# A helical minibinder against the Entomospira arginine repressor

The starting design is an 82-residue, three-helix minibinder laid across two areas of its target, the arginine repressor from Entomospira (possibly just one domain of it).

Target sequence: MKARIHRLKLIERLIAEKHISSQEQLQNYLEHEGYKVTQATLSRDLRTLQVWRTVDKFGSFRYMLPSEGGVQSSFVNESQMDVERGCLSLDFSGSLAVFRSPEGFASSLGLAIEHLGFDEILGVVAGFDTVFVALREEVRPEDFVLALREKVPNIRVKGYSA

Starting binder: SRHELRRVLLGEARGLIERVRATGDERALRLAGALLDALIPLVNADQRPIDAGPTEASEDAEELVELFAQYREVRAPVERAQ

Predicted complex (target, then binder):
Amino acid sequence: MKARIHRLKLIERLIAEKHISSQEQLQNYLEHEGYKVTQATLSRDLRTLQVWRTVDKFGSFRYMLPSEGGVQSSFVNESQMDVERGCLSLDFSGSLAVFRSPEGFASSLGLAIEHLGFDEILGVVAGFDTVFVALREEVRPEDFVLALREKVPNIRVKGYSA
Amino acid sequence: SRHELRRVLLGEARGLIERVRATGDERALRLAGALLDALIPLVNADQRPIDAGPTEASEDAEELVELFAQYREVRAPVERAQ
Repeated sequence: MKARIHRLKLIERLIAEKHISSQEQLQNYLEHEGYKVTQATLSRDLRTLQVWRTVDKFGSFRYMLPSEGGVQSSFVNESQMDVERGCLSLDFSGSLAVFRSPEGFASSLGLAIEHLGFDEILGVVAGFDTVFVALREEVRPEDFVLALREKVPNIRVKGYSA
Repeated sequence: SRHELRRVLLGEARGLIERVRATGDERALRLAGALLDALIPLVNADQRPIDAGPTEASEDAEELVELFAQYREVRAPVERAQ
């Protein structure tokens, strides 16, 4: 029992301090620390610790502990004004409406678009200066622009103004 | 649903990457990168501990990681041509 506790604490430390993307990689780190652990034992240890596998900012997997892995977006009340001031341009690509926003405003713009409650939208994701709006299958760009103007009458969208 | 949204966005990212592969379109490359980055928090929001087994979110995460790899492959020739 003491040896298991020491092993679990070491695994926690390694996951927190190292970029670990697989059980094999973790096993190698443990061996360098003097612990010989079967894959089956390691799998049970990871379950005991409730280790998460997340995608990092480089597009690679990384193991995370529950105390580190929780990311939850906050929902904030938004207004027509946030869409008006936050939309620098609107374009379309495939099934996406693509909004450009001021740097750092994309999350506020995305929340405002969601808050307005468009039936035309499947969903919204926001980056740093770009908001991607997934349109429902039957929705054409012109359909979305009309709906957008109905909810945000003062929006400035090239070619569709008024 | 969030899974349906992830599927649409992953599909659009794949389409952009294929456009870059076919034509070297620099605008498609920029959009693909931005879209892949925006997908990270969406995919991570529904992840479960690894003992939960495969889920829709874990499968979407696998595809996202693969698309990042493909994105890097198509980015390199475009950046060398600049």

Binder helices 1 and 2 cover a largely hydrophobic sheet face that includes target Leu96, Leu122, Val125 and Phe132. The end of helix 2, the following loop and helix 3 meet a second patch, roughly target Leu46 to Phe61. All structures and binding effects here are computed, not measured in a lab. Each candidate is built on, and compared with, the best design so far, which I call the baseline.

## Contacts along the three helices

The first candidate combines L35A, V65R and R72K. Binder Leu35 rests on target Phe132, Val65 on target Val55 and Phe61, and Arg72 hydrogen-bonds to the backbone of target Phe58. Following these substitutions, predicted binding is greatly reduced, and no reliable pose emerges. Shrinking one hydrophobic contact and charging another could both hurt, but their effects cannot be separated.

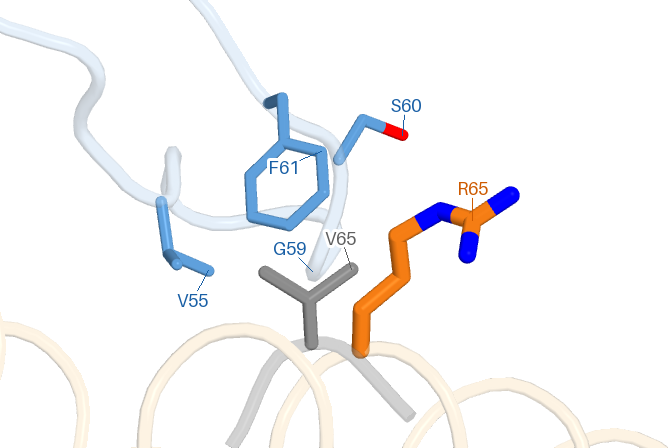
V65R near target Val55 and Phe61, with the old side chain gray, the new one orange and target residues blue. These views use one predicted model apiece and draw its polar contacts as dashes; the discussion ignores those that don't recur across predictions.

L9M alters a helix 1 leucine that sits against target Leu96 and Val125. Swapping in methionine is expected to leave a weaker binder, and the model cannot place it with confidence. A flexible, unbranched chain may fill this spot less snugly.

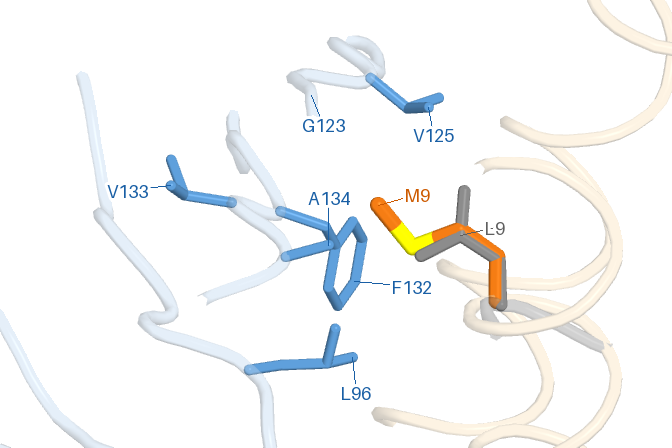
L9M beside target Leu96, Val125 and Phe132.

Next come L16E, L42W and V43A together. Binder Leu42 lies on target Val125, while Leu16 and Val43 only graze target Ser93 and Val55, respectively. Were the binder to take on all three, the predicted result would be a large loss of binding. The docking becomes uncertain. Crowding by tryptophan is plausible, though unproven.

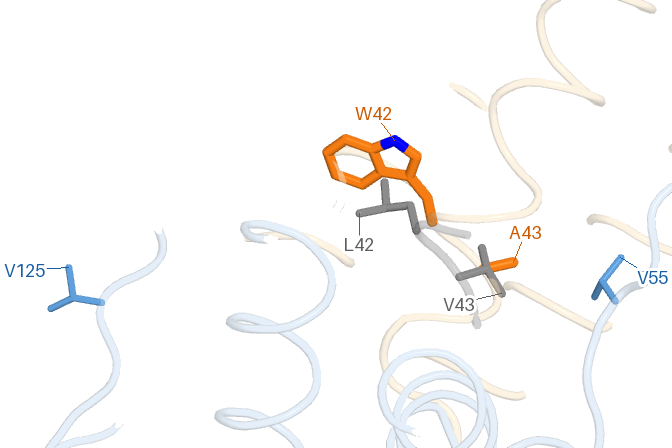
L42W and V43A with target Val55 and Val125.

## Around target Thr54 and Val55

L64M replaces a helix 3 leucine that leans on target Val55. According to the prediction, this variant binds about as well as the baseline, which stays. Met64 keeps no lasting contact, and binder Arg30 no longer sits near the like-charged target Arg100. The Val55 contact may simply be worth little.

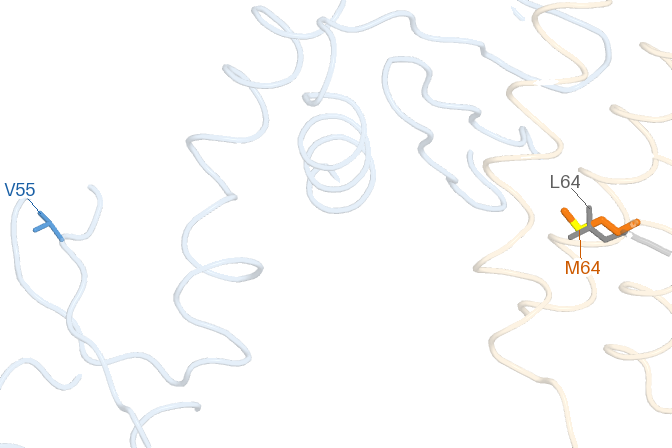
L64M next to target Val55.

N44T changes a helix 2 asparagine that touches target Thr54 and hydrogen-bonds to the backbone of target Val55. The computed verdict on N44T: an improvement, so it joins the baseline. Thr44 hydrogen-bonds to target Thr54 instead. A shorter side chain with less freedom to lose may make a polar contact more cheaply.

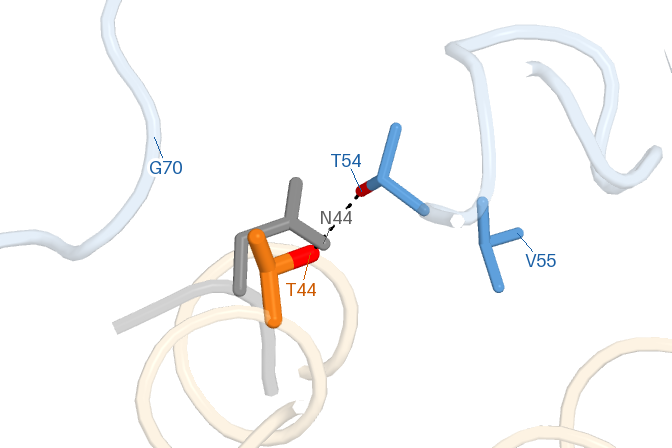
N44T with target Thr54 and Val55.

## Helix 1 and the ends of the binder

L5M concerns the binder leucine lying over target Leu122 and Gly123. Following this substitution, modelled binding is reduced. Met5 leaves Leu122 and reaches across target Gly123, Val124, Val125 and Ala134, while binder Ala38 picks up target Phe132. Touching more residues does not guarantee a better fit, and the longer chain may sit awkwardly here.

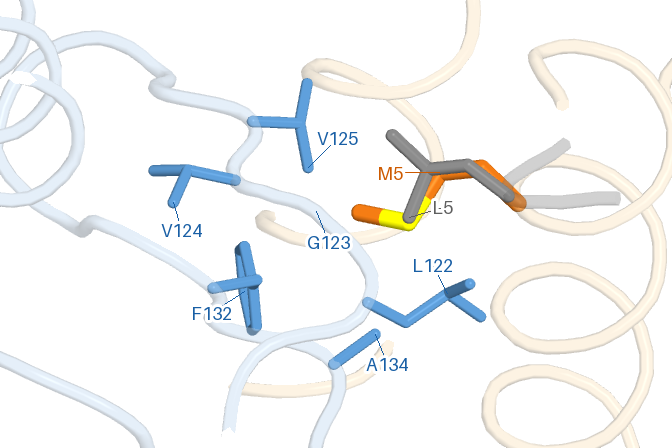
L5M among target Leu122, Gly123, Val124, Val125 and Ala134.

E4Q, R19Y and F68I arrive together. Binder Glu4 rests on target Leu122, Arg19 brushes target Ser93, and Phe68 covers target Gly59. Swapping in this trio gives a weaker binder in the prediction, with no dependable pose. The old contacts do not single out a cause.

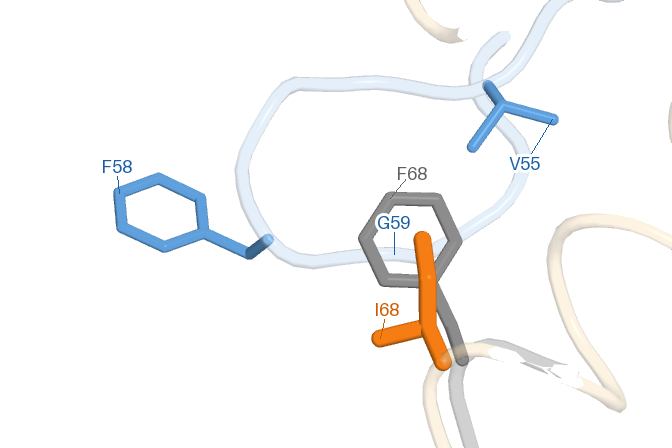
F68I near target Val55, Phe58 and Gly59.

Another candidate joins E4Q with E12L and L64Y. Binder Glu4 and Leu64 touch target Leu122 and Val55, respectively. Glu12 nestles against target Gly94, Ser95 and Leu96, hydrogen-bonding to both the backbone and side chain of Ser95. Were the binder to adopt these substitutions, the expected result would be a severe loss of binding. No convincing complex is found. Leucine cannot make those hydrogen bonds, so E12L is a natural suspect, although it is not tested alone.

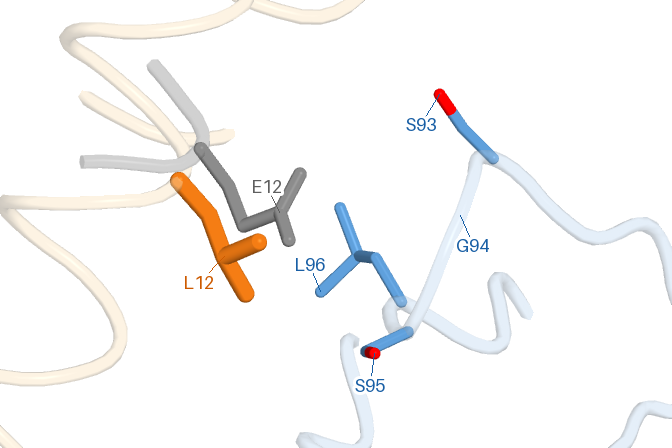
E12L at target Ser93, Gly94, Ser95 and Leu96.

A81S falls at the end of helix 3, where alanine has no regular contact with the target. According to the prediction, it binds essentially like the baseline and is not kept. Ser81 also stays clear of the target, which probably explains the indifference.

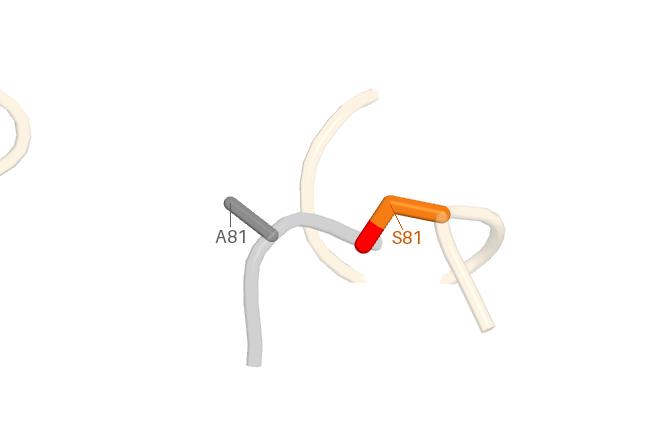
A81S, with the old binder laid onto the new pose and no target residue close enough to draw.

L5Y returns to the binder leucine over target Leu122 and Gly123. The predicted summary for L5Y: a major setback, with no trustworthy pose. Taken with the methionine result, this suggests little room for anything longer or bulkier than leucine.

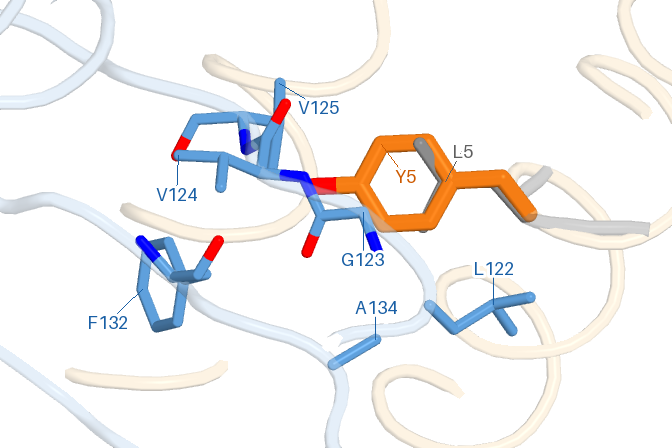
L5Y laid onto the earlier design's pose, near target Leu122, Gly123 and Val125.

## Helix 3, the loop and the sheet face

F68M replaces the helix 3 ring that covers target Gly59. Following F68M, computed binding is about unaltered, and the baseline stands. Met68 keeps Gly59 and adds target Lys57, so an aromatic ring seems unnecessary here.

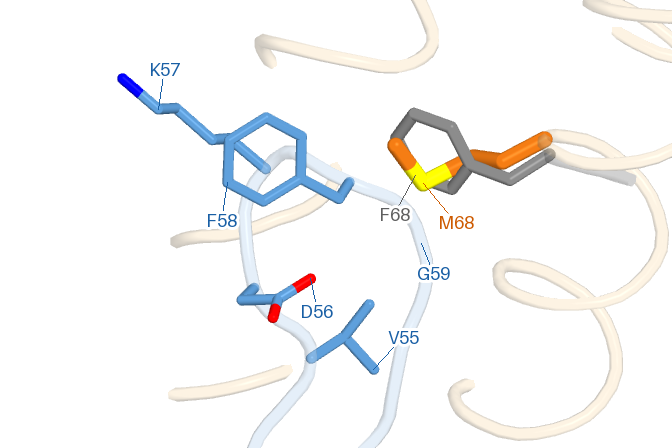
F68M beside target Lys57, Phe58 and Gly59.

L39E changes a helix 2 leucine that only skims target Val125. Swapping in glutamate is predicted to weaken the binder. Glu39 makes no persistent contact, although binder Leu35 gains target Leu96 and Ala38 gains target Phe132. A charge may be costly beside this hydrophobic patch, or may disturb the binder's own packing.

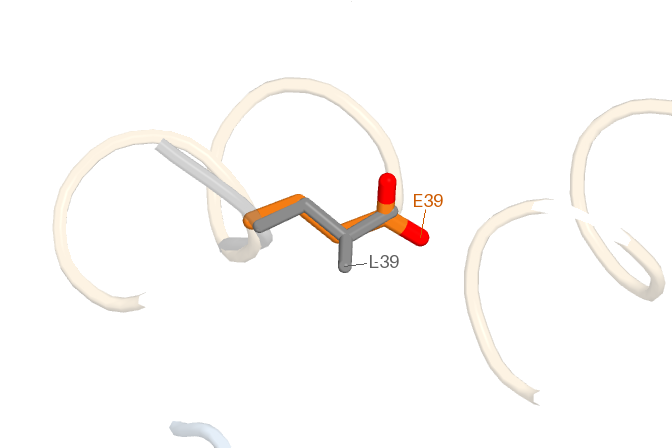
L39E, with no target residue near enough to be drawn.

L5S, I50Q and L64F form one candidate. Binder Leu5 contacts target Leu122 and Gly123, the loop's Ile50 now lies against target Leu46, Trp52 and Tyr63, and Leu64 meets target Val55. Were the binder to take on this set, the model would expect no real change in binding, so the baseline holds.

The pose shifts, and Gln50 and Phe64 have no stable target contacts. Ser5 retains Leu122, binder Val8 moves from Leu122 to target Ala134, and Leu9 also reaches Ala134. This hints that the second patch is dispensable and that position 5 tolerates a small residue, though opposing effects could be cancelling.

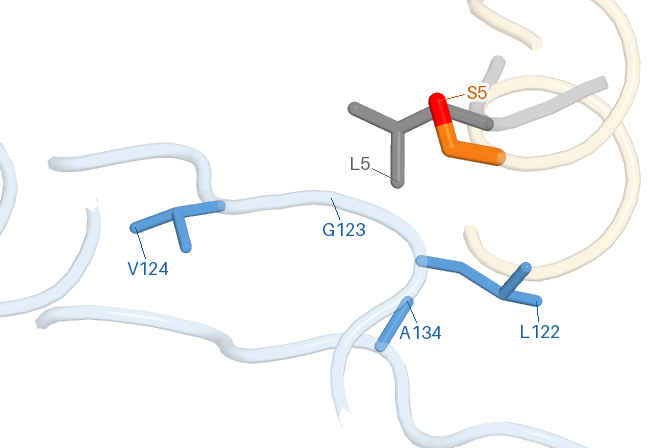
L5S near target Leu122, Gly123 and Ala134.

L9Y, L39I and P41Y are tried together. Binder Leu9 sits on target Leu96 and Val125, Leu39 grazes Val125, and Pro41 has no consistent target contact. According to the prediction, this variant binds better than the baseline, and all three substitutions carry forward.

Tyr9 keeps Leu96 and Val125, adds target Phe132 and Ala134, and is within hydrogen-bonding reach of the backbone of target Gly123, Val125, Phe132 and Ala134. One hydroxyl is unlikely to make all those bonds at once. Ile39 now presses on Val125, while Tyr41 stays off the target. Binder Leu35 gains Leu96, and Ala38 trades Val125 for Phe132, but the same gains accompanied L39E, so they are unlikely to be the whole explanation. A rigid ring with a polar tip looks well suited to position 9, though no variant isolates it.

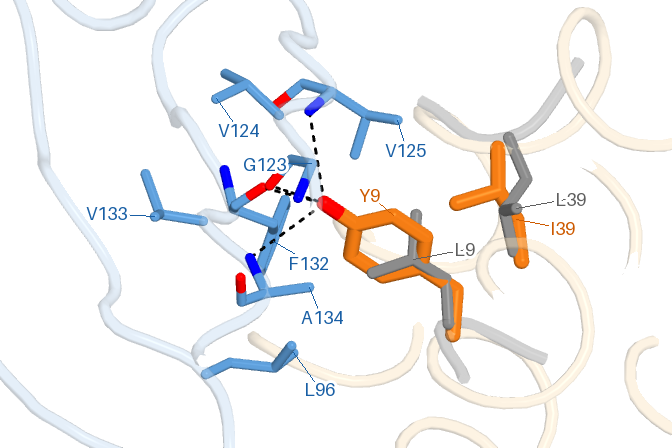
L9Y and L39I against target Leu96, Gly123, Val125, Phe132 and Ala134.

## The rim and centre of the interface

E4I replaces the binder glutamate resting on target Leu122. The modelled summary for E4I: a neutral change, which is not retained. Ile4 makes only glancing contact with Leu122, suggesting that this edge position neither needs a charge nor rewards extra hydrophobicity.

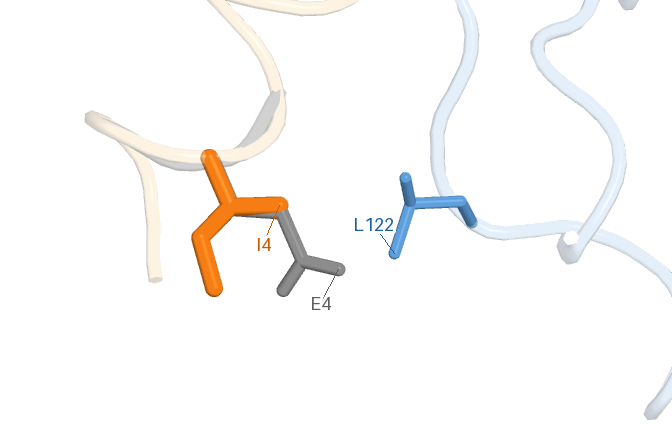
E4I by target Leu122, with the old binder laid onto the new pose.

V65Y alters a helix 3 valine that, in the current baseline, has no sustained contact with the target. Following V65Y, predicted binding is enhanced, and this becomes the baseline. The pose shifts, yet Tyr65 forms no steady contact either, so the contacts do not explain the gain.

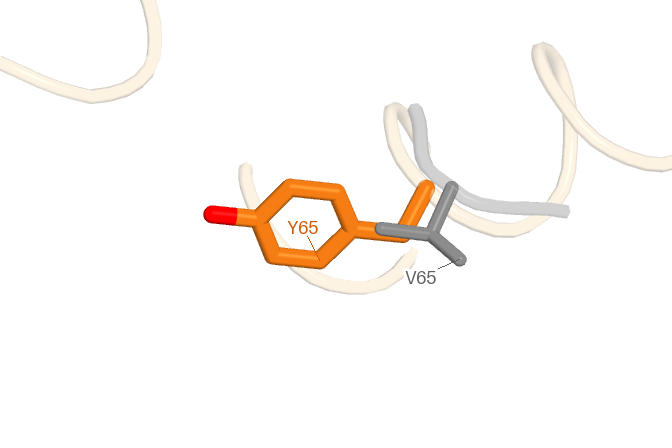
V65Y, with no target residue within drawing range.

A38Y changes the helix 2 alanine that sits against target Phe132. Swapping in tyrosine is expected to leave a much weaker binder, and the model settles on no clear pose. The helix probably runs too close to the sheet to admit a ring.

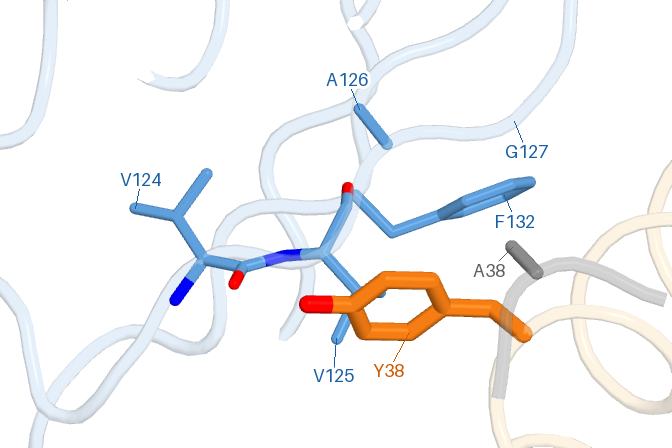
A38Y laid onto the earlier design's pose, near target Val125, Gly127 and Phe132.

Y9V, L31K and A38H come as a group. All three original binder residues touch target Phe132, and Tyr9 also has its wider packing and backbone hydrogen bonds. Were the binder to accept these substitutions, the computed result would be a steep loss of binding. No credible pose remains. Losing the hydroxyl, adding a charge and crowding position 38 could each contribute.

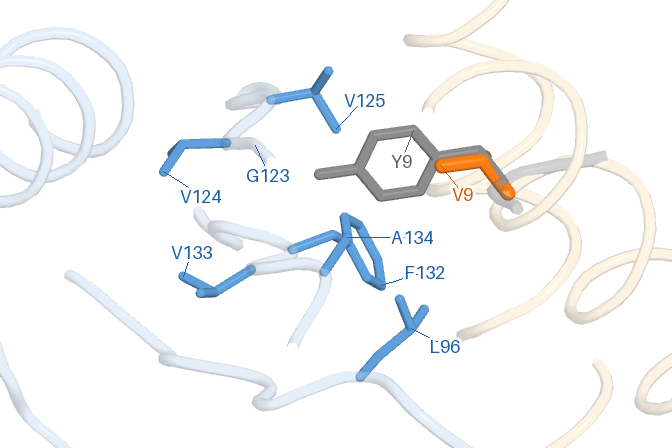
Y9V laid onto the earlier design's pose, among target Leu96, Val125, Phe132 and Ala134.

## What this target wants

The best design carries L9Y, L39I, P41Y, N44T and V65Y, and is predicted to bind far better than the start.

Final binder: SRHELRRVYLGEARGLIERVRATGDERALRLAGALLDAIIYLVTADQRPIDAGPTEASEDAEELYELFAQYREVRAPVERAQ

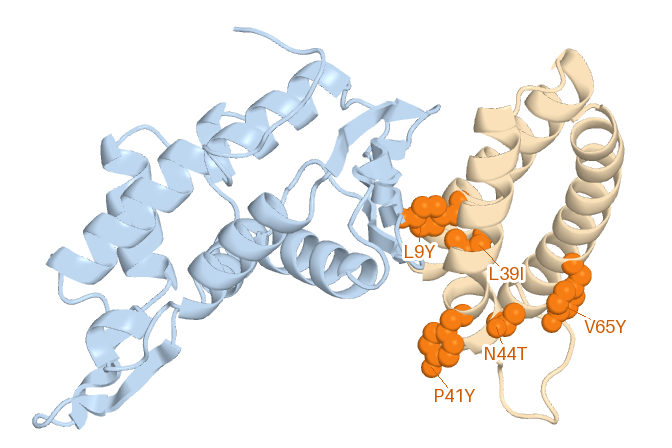
The whole final complex, with the target pale blue, the binder pale orange and side chains that differ from the start as orange spheres.

Its confidently modelled interface uses only helices 1 and 2 on the target's sheet face. The second patch has dropped out, including the Thr44 hydrogen bond.

At the centre, the predictions favor tyrosine at binder position 9, packing among target Leu96, Val125, Phe132 and Ala134 while reaching backbone polar groups. Around it they favor aliphatic side chains: Leu5 over target Leu122 and Gly123, Leu31 and Leu35 on target Phe132, and Ile39 and Leu42 on target Val125. Binder Ala34 and Ala38 allow a close approach to Phe132. At the rim, binder Glu12 hydrogen-bonds to target Ser95, and Arg27 forms a salt bridge with target Asp91. Binder Arg30 remains near target Arg100, a possible repulsion that no substitution tests directly.

The clearest predicted liabilities, each from a single substitution, are methionine or tyrosine at binder position 5, methionine at 9, tyrosine at 38 and glutamate at 39. The case for keeping Glu12, Leu31, Leu35 and Leu42 is less certain, because they change only in combinations. Positions 4, 64, 68 and 81 appear tolerant of the single substitutions tried.